# A minibinder for a polymerase beta nucleotidyltransferase domain

The target is a polymerase beta nucleotidyltransferase domain-containing protein from the Parcubacteria group. Its binding site spans helices, strands and loops, and mixes aromatic, aliphatic and charged side chains.

Target sequence: MFMTETLKKIADTAKPILEKYGVSYAGVFGSHARGDARPDSDVDILVSLGKKPFSIWDFIGFKNELSDNLKKPVDLVSDKAINPYFRDYIFRDLKTIYGTR

Starting design, a helical minibinder of 94 residues: SEEALEKAWNLDPLAEFVQKIPNKRVDRLEKALEGKSEEEKGKQFLRLYKAIVRLLEKYAEENKGDPNKPKEVLNKVDEDAEDELKKLIEEIKQ

The structures here are models, and every effect on binding is an estimate that no experiment has tested. Each candidate is made from the current lead and compared with it, beginning with the starting design.

## The target's F86 and W57 patches

What does L46->V do in the binder's helix 3?

Computed binding goes down, so leucine stays. L46 rests against target F29, F86 and Y89. Valine keeps the latter two and meets I90, but loses F29. Its shorter side chain probably fills this aromatic patch less well, and its branching is less suited to a helix.

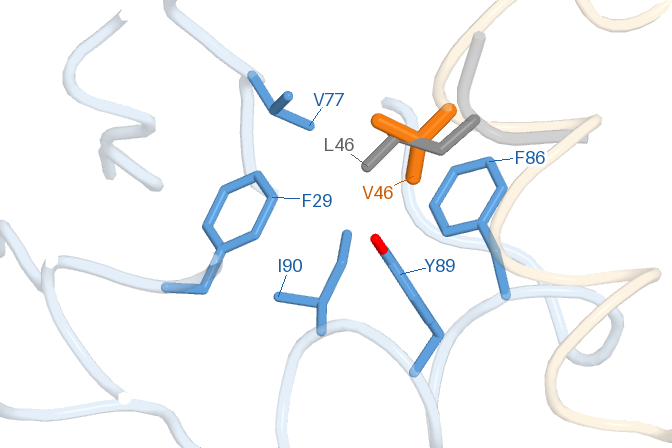
L46->V beside target F29, V77, F86, Y89 and I90, with the old side chain gray, the new one orange and target residues blue. Throughout, dashed lines are the polar contacts of just the one model drawn; the description keeps to bonds found in a majority of the models.

How does L5->F in helix 1 fare?

Predicted binding is about the same, and the mutation is not kept. L5 only grazes target W57, and phenylalanine finds no lasting partner. The binder shifts, giving up some contacts through its W9 and L11 while its L14 and V18 reach target F59 and A81.

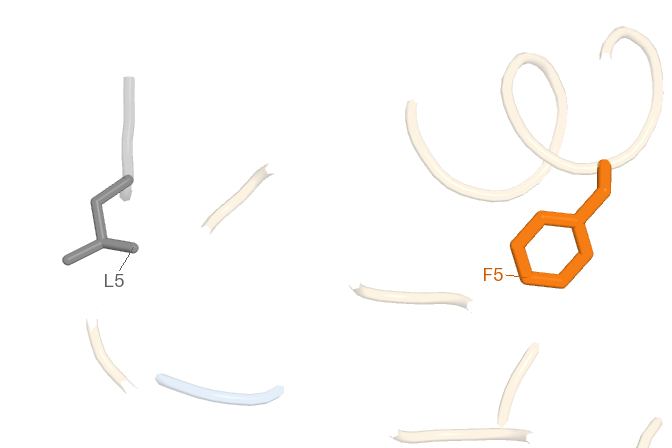
L5->F, with the old binder laid onto the new pose.

What follows from K64->L, in the loop after helix 3?

Computed binding hardly changes, so lysine remains. K64 lies against target W57, a contact that leucine fails to hold despite being more hydrophobic. The pose moves: binder W9 loses target I56 and W57, while binder L14 gains target F54 and F59, perhaps in compensation.

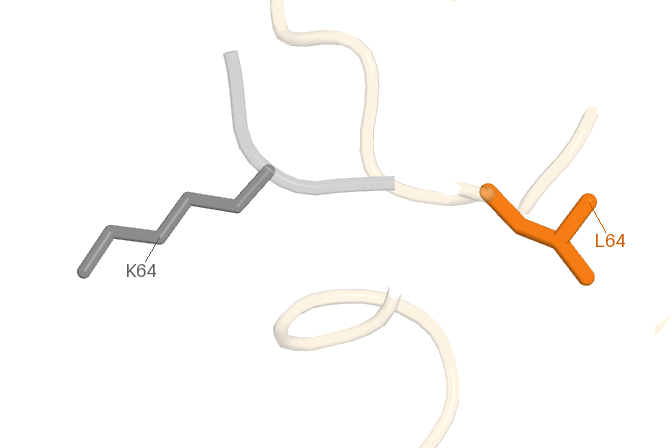
K64->L, with the old binder superimposed on the new pose.

What happens with G42->F in helix 3?

This candidate is predicted to bind far worse and is dropped. G42 sits just within reach of target Y85, F86 and Y89. The new ring presses on F86, Y89 and I90, but the binder shifts, and its Q19, V26 and K43 lose their packing on target A81, Y85 and Y89, respectively. Glycine's small size probably lets the helix lie close to the target.

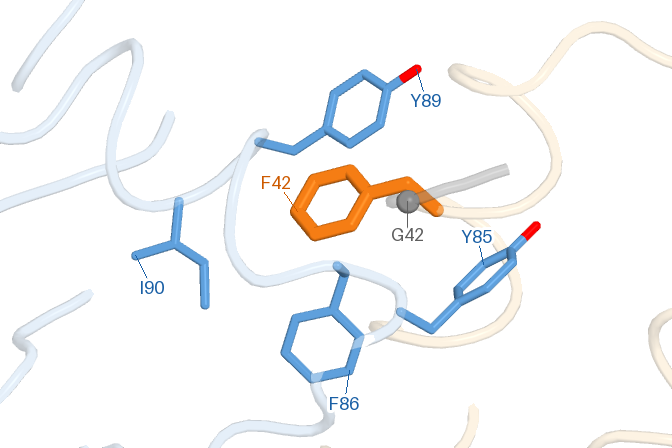
G42->F among target Y85, F86, Y89 and I90.

Does E39->D/E79->K, in helices 3 and 4, make a difference?

Computed binding stays about level, and neither mutation is kept. Aspartate is shorter than glutamate but has the same charge, and it preserves both the salt bridge to target R92 and the contact with Y89. Binder position 79 has no stable target contact with either side chain.

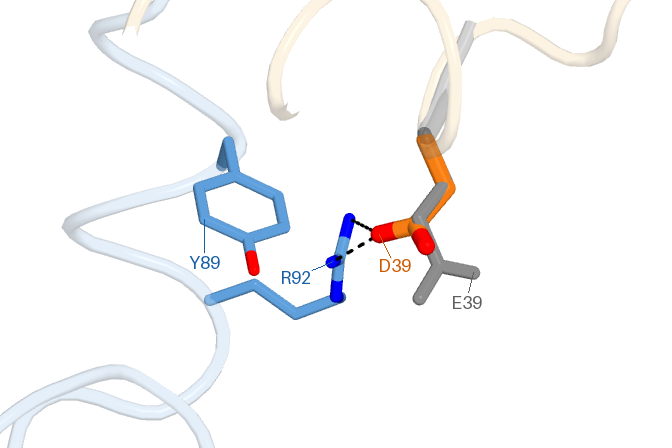
E39->D beside target Y89 and R92.

What about K64->R in the loop?

It is expected neither to help nor to hurt, so the starting design remains the current lead. Arginine lies on target W57 as lysine does, consistent with both offering a long, positively charged side chain to the aromatic ring.

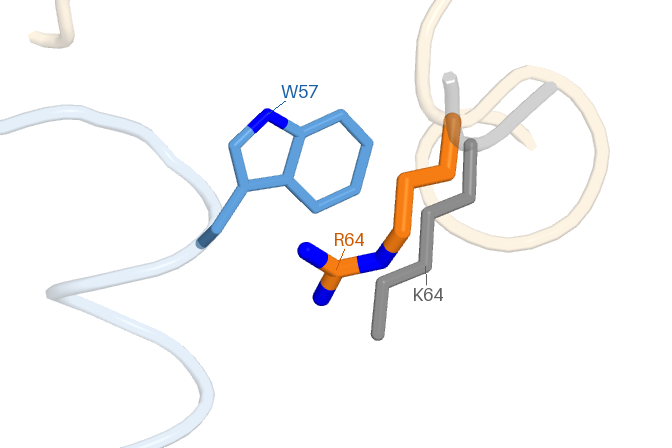
K64->R next to target W57.

## Binder helix 2 and the surrounding charges

How does the binder respond to L14->F/P22->F, both in helix 2?

Computed binding goes up, and this candidate becomes the current lead. L14 only brushes target I56, whereas F14 settles against it. P22 has no consistent partner, while F22 reaches target N83, Y85 and F86. Nearby, binder Q19 trades a hydrogen bond to the backbone of target I82 for one to N83. The rings plausibly bury more hydrophobic surface, and removing proline may steady the helix, but neither mutation can be credited alone.

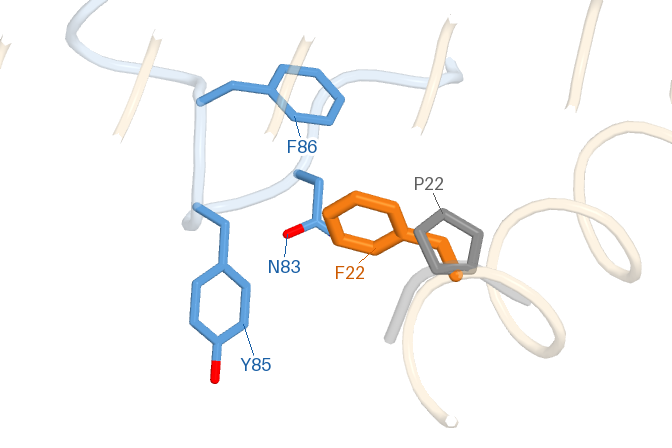
P22->F with target N83, Y85 and F86.

What comes of N10->F/K50->E, in the first loop and helix 3?

Predicted binding is little changed, and the pair is set aside. N10 skims target P53, F54 and S55, and F10 makes firmer contact with P53. K50 forms salt bridges with target D44 and D75, whereas E50 puts a negative charge beside both. A packing gain may offset an electrostatic cost, or both effects may be small.

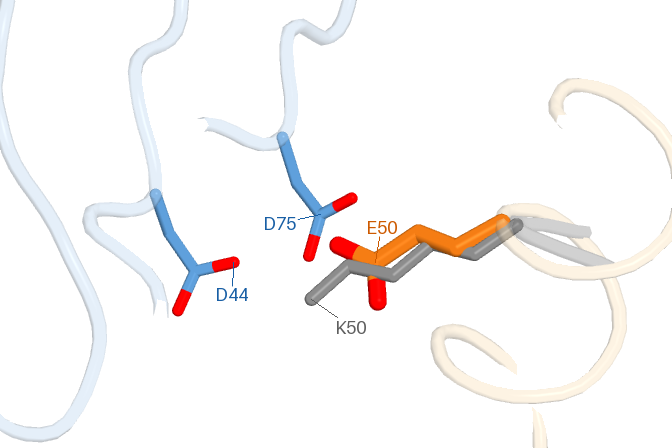
K50->E near target D44 and D75.

Where does E39->L/L56->M in helix 3 leave the design?

Computed binding is roughly where it was, so the current lead stands. L39 still touches target Y89 and R92, though it cannot form glutamate's salt bridge with R92. M56 takes over leucine's hydrophobic contact with target I56. Binder D12 also loses its salt bridge to target K80, which suggests that neither charge pair is essential here.

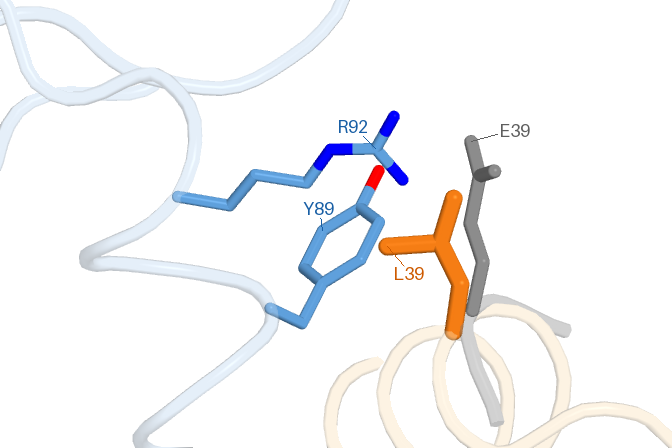
E39->L beside target Y89 and R92.

What is the effect of E6->R in helix 1?

The candidate is predicted to bind about as well, and is not adopted. E6 makes only glancing contact with target P53, while arginine forms a salt bridge with target D58. Such a pair may gain little at the edge of an interface, where water competes for both charges.

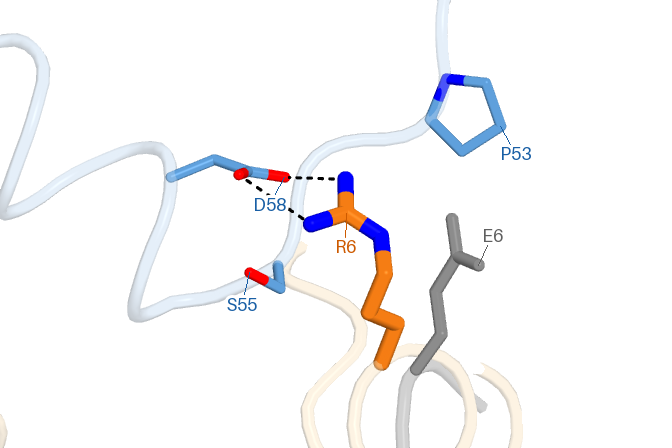
E6->R with target P53, S55 and D58.

How does K43->E/L46->K in helix 3 turn out?

Computed binding goes down sharply, and both mutations are discarded. K43 lies against target Y89; E43 instead hydrogen-bonds to it and pairs with target R34. K46 keeps leucine's contacts with target F86 and Y89 and bridges to D44, but loses F29. Binder Q19 also loses hydrogen bonds, and binder F22 leaves target Y85. Placing a charge in the aromatic patch is a likely cost, in keeping with the sensitivity of position 46 to valine, although E43 may contribute.

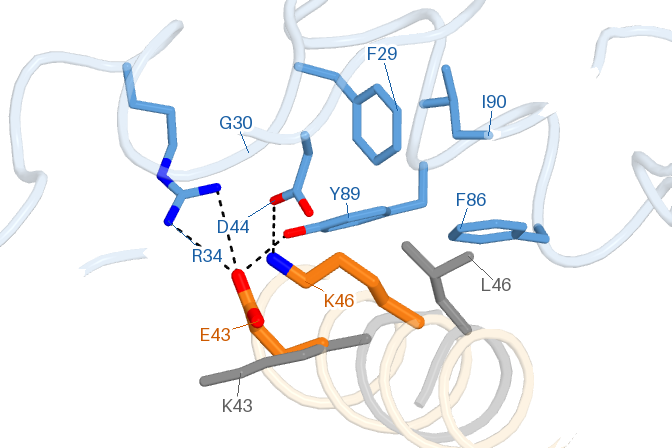
K43->E/L46->K amid target F29, G30, R34, D44, F86, Y89 and I90.

Does R54->H, farther along helix 3, change anything?

Predicted binding holds about steady, and arginine stays. R54 has only marginal contact with target D75, while histidine hydrogen-bonds to it. That bond may simply make up for the loss of a positive charge near an acidic surface.

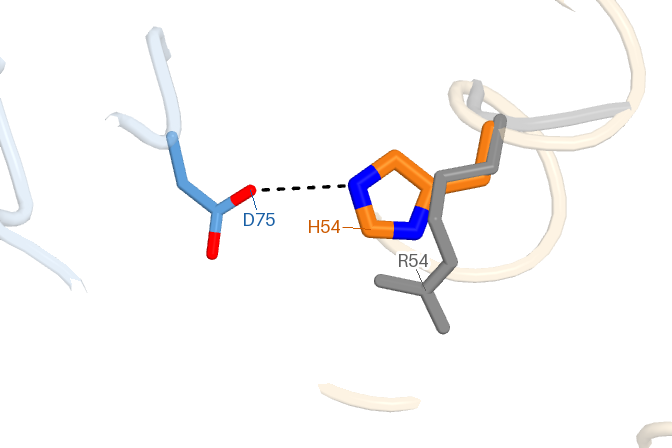
R54->H next to target D75.

What does A15->L do in helix 2?

The candidate is predicted to bind better and becomes the current lead. A15 has no regular target contact, and leucine only just reaches target S78. Elsewhere, binder R54 gains a salt bridge to target D42. The larger side chain may subtly adjust how the helices sit, but its own contacts do not explain the gain.

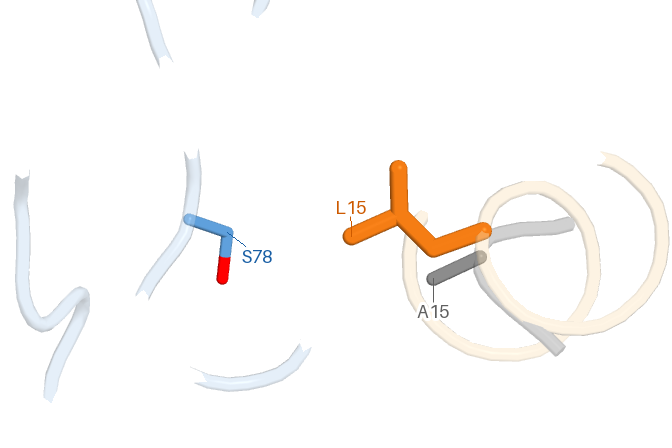
A15->L near target S78.

And F17->E, in the same helix?

Computed binding is essentially unchanged, so phenylalanine is retained. Neither side chain holds a contact with the target, which probably explains why exchanging a ring for a charge matters so little.

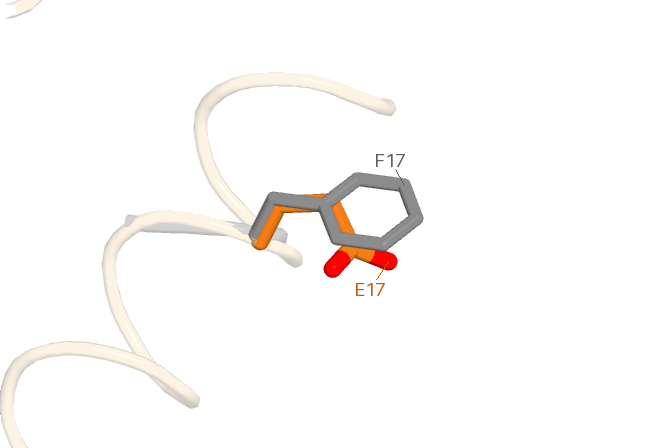
A close-up of F17->E on the binder.

## The target's edge from F54 to D58

What happens when the candidate is E6->R/F17->E?

The pair is expected to make little difference and is not carried forward. Binder position 6 goes from no stable contact to a salt bridge with target D58, while position 17 stays out of the interface. Binder N23 adds a hydrogen bond to target N83, without evident benefit.

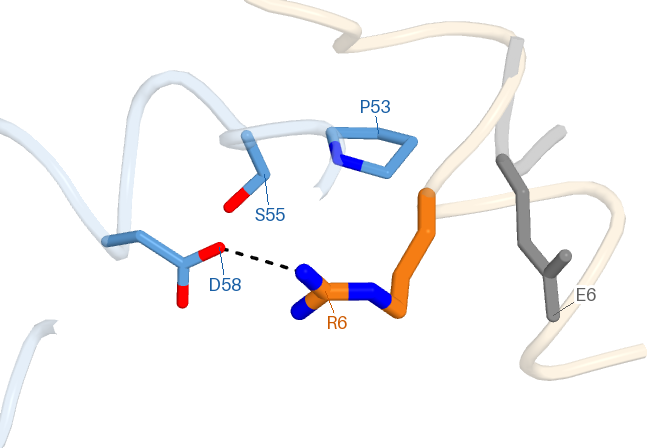
E6->R beside target P53, S55 and D58.

How does L11->N/A60->D, in helices 2 and 3, compare?

It is predicted to bind worse, so the current lead stays. L11 nestles against target F54 and F59 and shares a backbone hydrogen bond with F54; asparagine keeps none of this. A60 touches target I56 and W57, while D60 retains only W57. The pose shifts, and binder W9 loses its backbone bond to target I56 and its packing on I56 and W57. Both mutations bring polar groups to a hydrophobic surface, so either could be responsible.

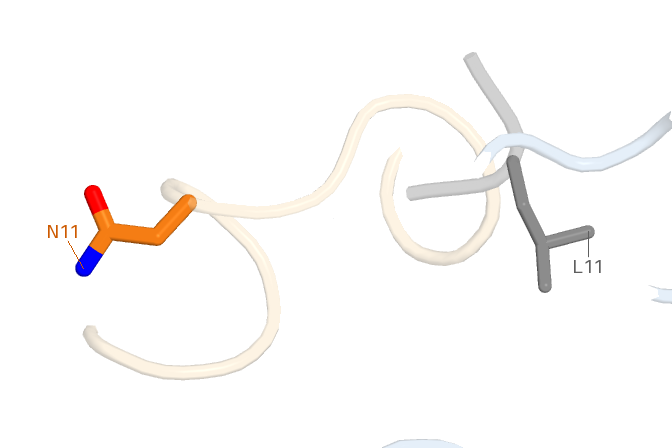
L11->N, with the old binder overlaid on the new pose.

What does E6->R alone do to the lead that carries L15?

Computed binding barely moves, and the mutation is left out. Arginine again pairs with target D58, where glutamate has no steady partner, while binder L46 loses touch with target I90. The added salt bridge appears to be worth little in this background too.

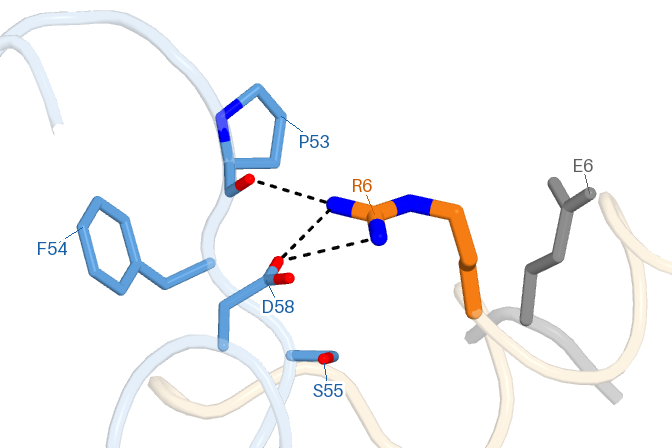
E6->R with target P53, F54, S55 and D58.

What results from E6->R/A60->S, in helices 1 and 3?

Predicted binding is much the same, and neither mutation is taken up. R6 supplies the salt bridge to target D58 that E6 lacks. Serine preserves alanine's contacts with target I56 and W57, suggesting that a small, uncharged side chain fits here even when it is polar.

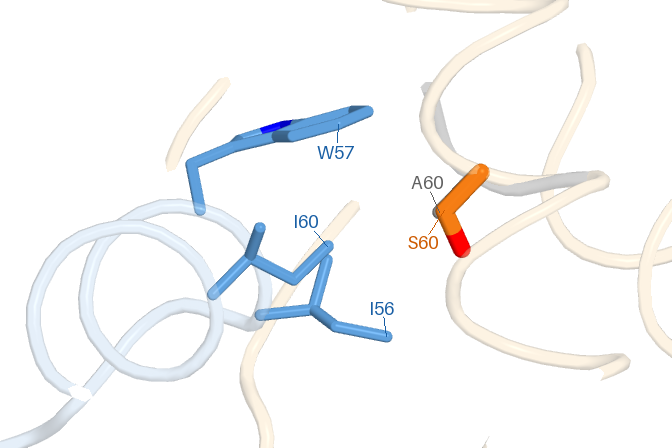
A60->S against target I56, W57 and I60.

## The whole interface

The best design carries L14->F/A15->L/P22->F. It is predicted to bind far better than the starting design, and its interface is modeled with confidence.

Its sequence: SEEALEKAWNLDPFLEFVQKIFNKRVDRLEKALEGKSEEEKGKQFLRLYKAIVRLLEKYAEENKGDPNKPKEVLNKVDEDAEDELKKLIEEIKQ

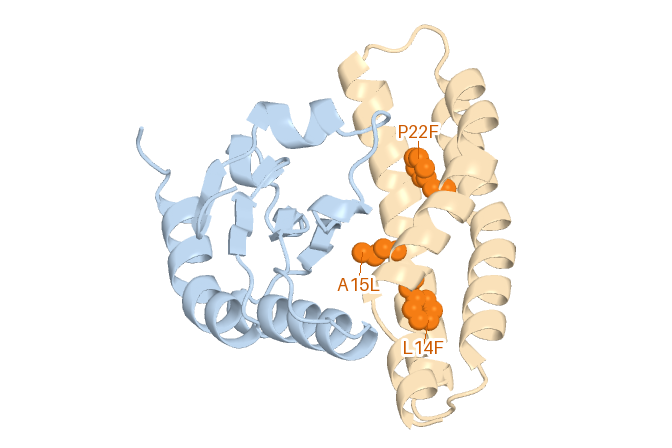
The final complex, with the target pale blue, the binder pale orange and the side chains changed by L14->F/A15->L/P22->F as orange spheres.

The predictions favor a binder that covers two hydrophobic patches. On the one formed by target F29, Y85, F86, Y89 and I90, they favor leucine at binder position 46, surrounded by the aromatic F22, F45 and Y49, with glycine at 42 leaving room for a close approach. On the other, formed by target F54, I56, W57 and F59, binder W9 and L11 provide both nonpolar packing and backbone hydrogen bonds, joined by F14 and a small residue at 60. The binder's F14 and F22 are supported only as a pair, and leucine is preferred to alanine at 15 for reasons that remain unclear.

Around these patches, binder D12, E39, K50, R54 and E57 meet opposite charges on the target, though candidates that add or remove such salt bridges often leave computed binding unchanged. The predictions argue most clearly against a bulky ring at binder position 42 and a shorter, branched side chain at 46. On the evidence of paired mutations, they also discourage putting charged or polar groups into the hydrophobic contacts, as in K43->E/L46->K and L11->N/A60->D.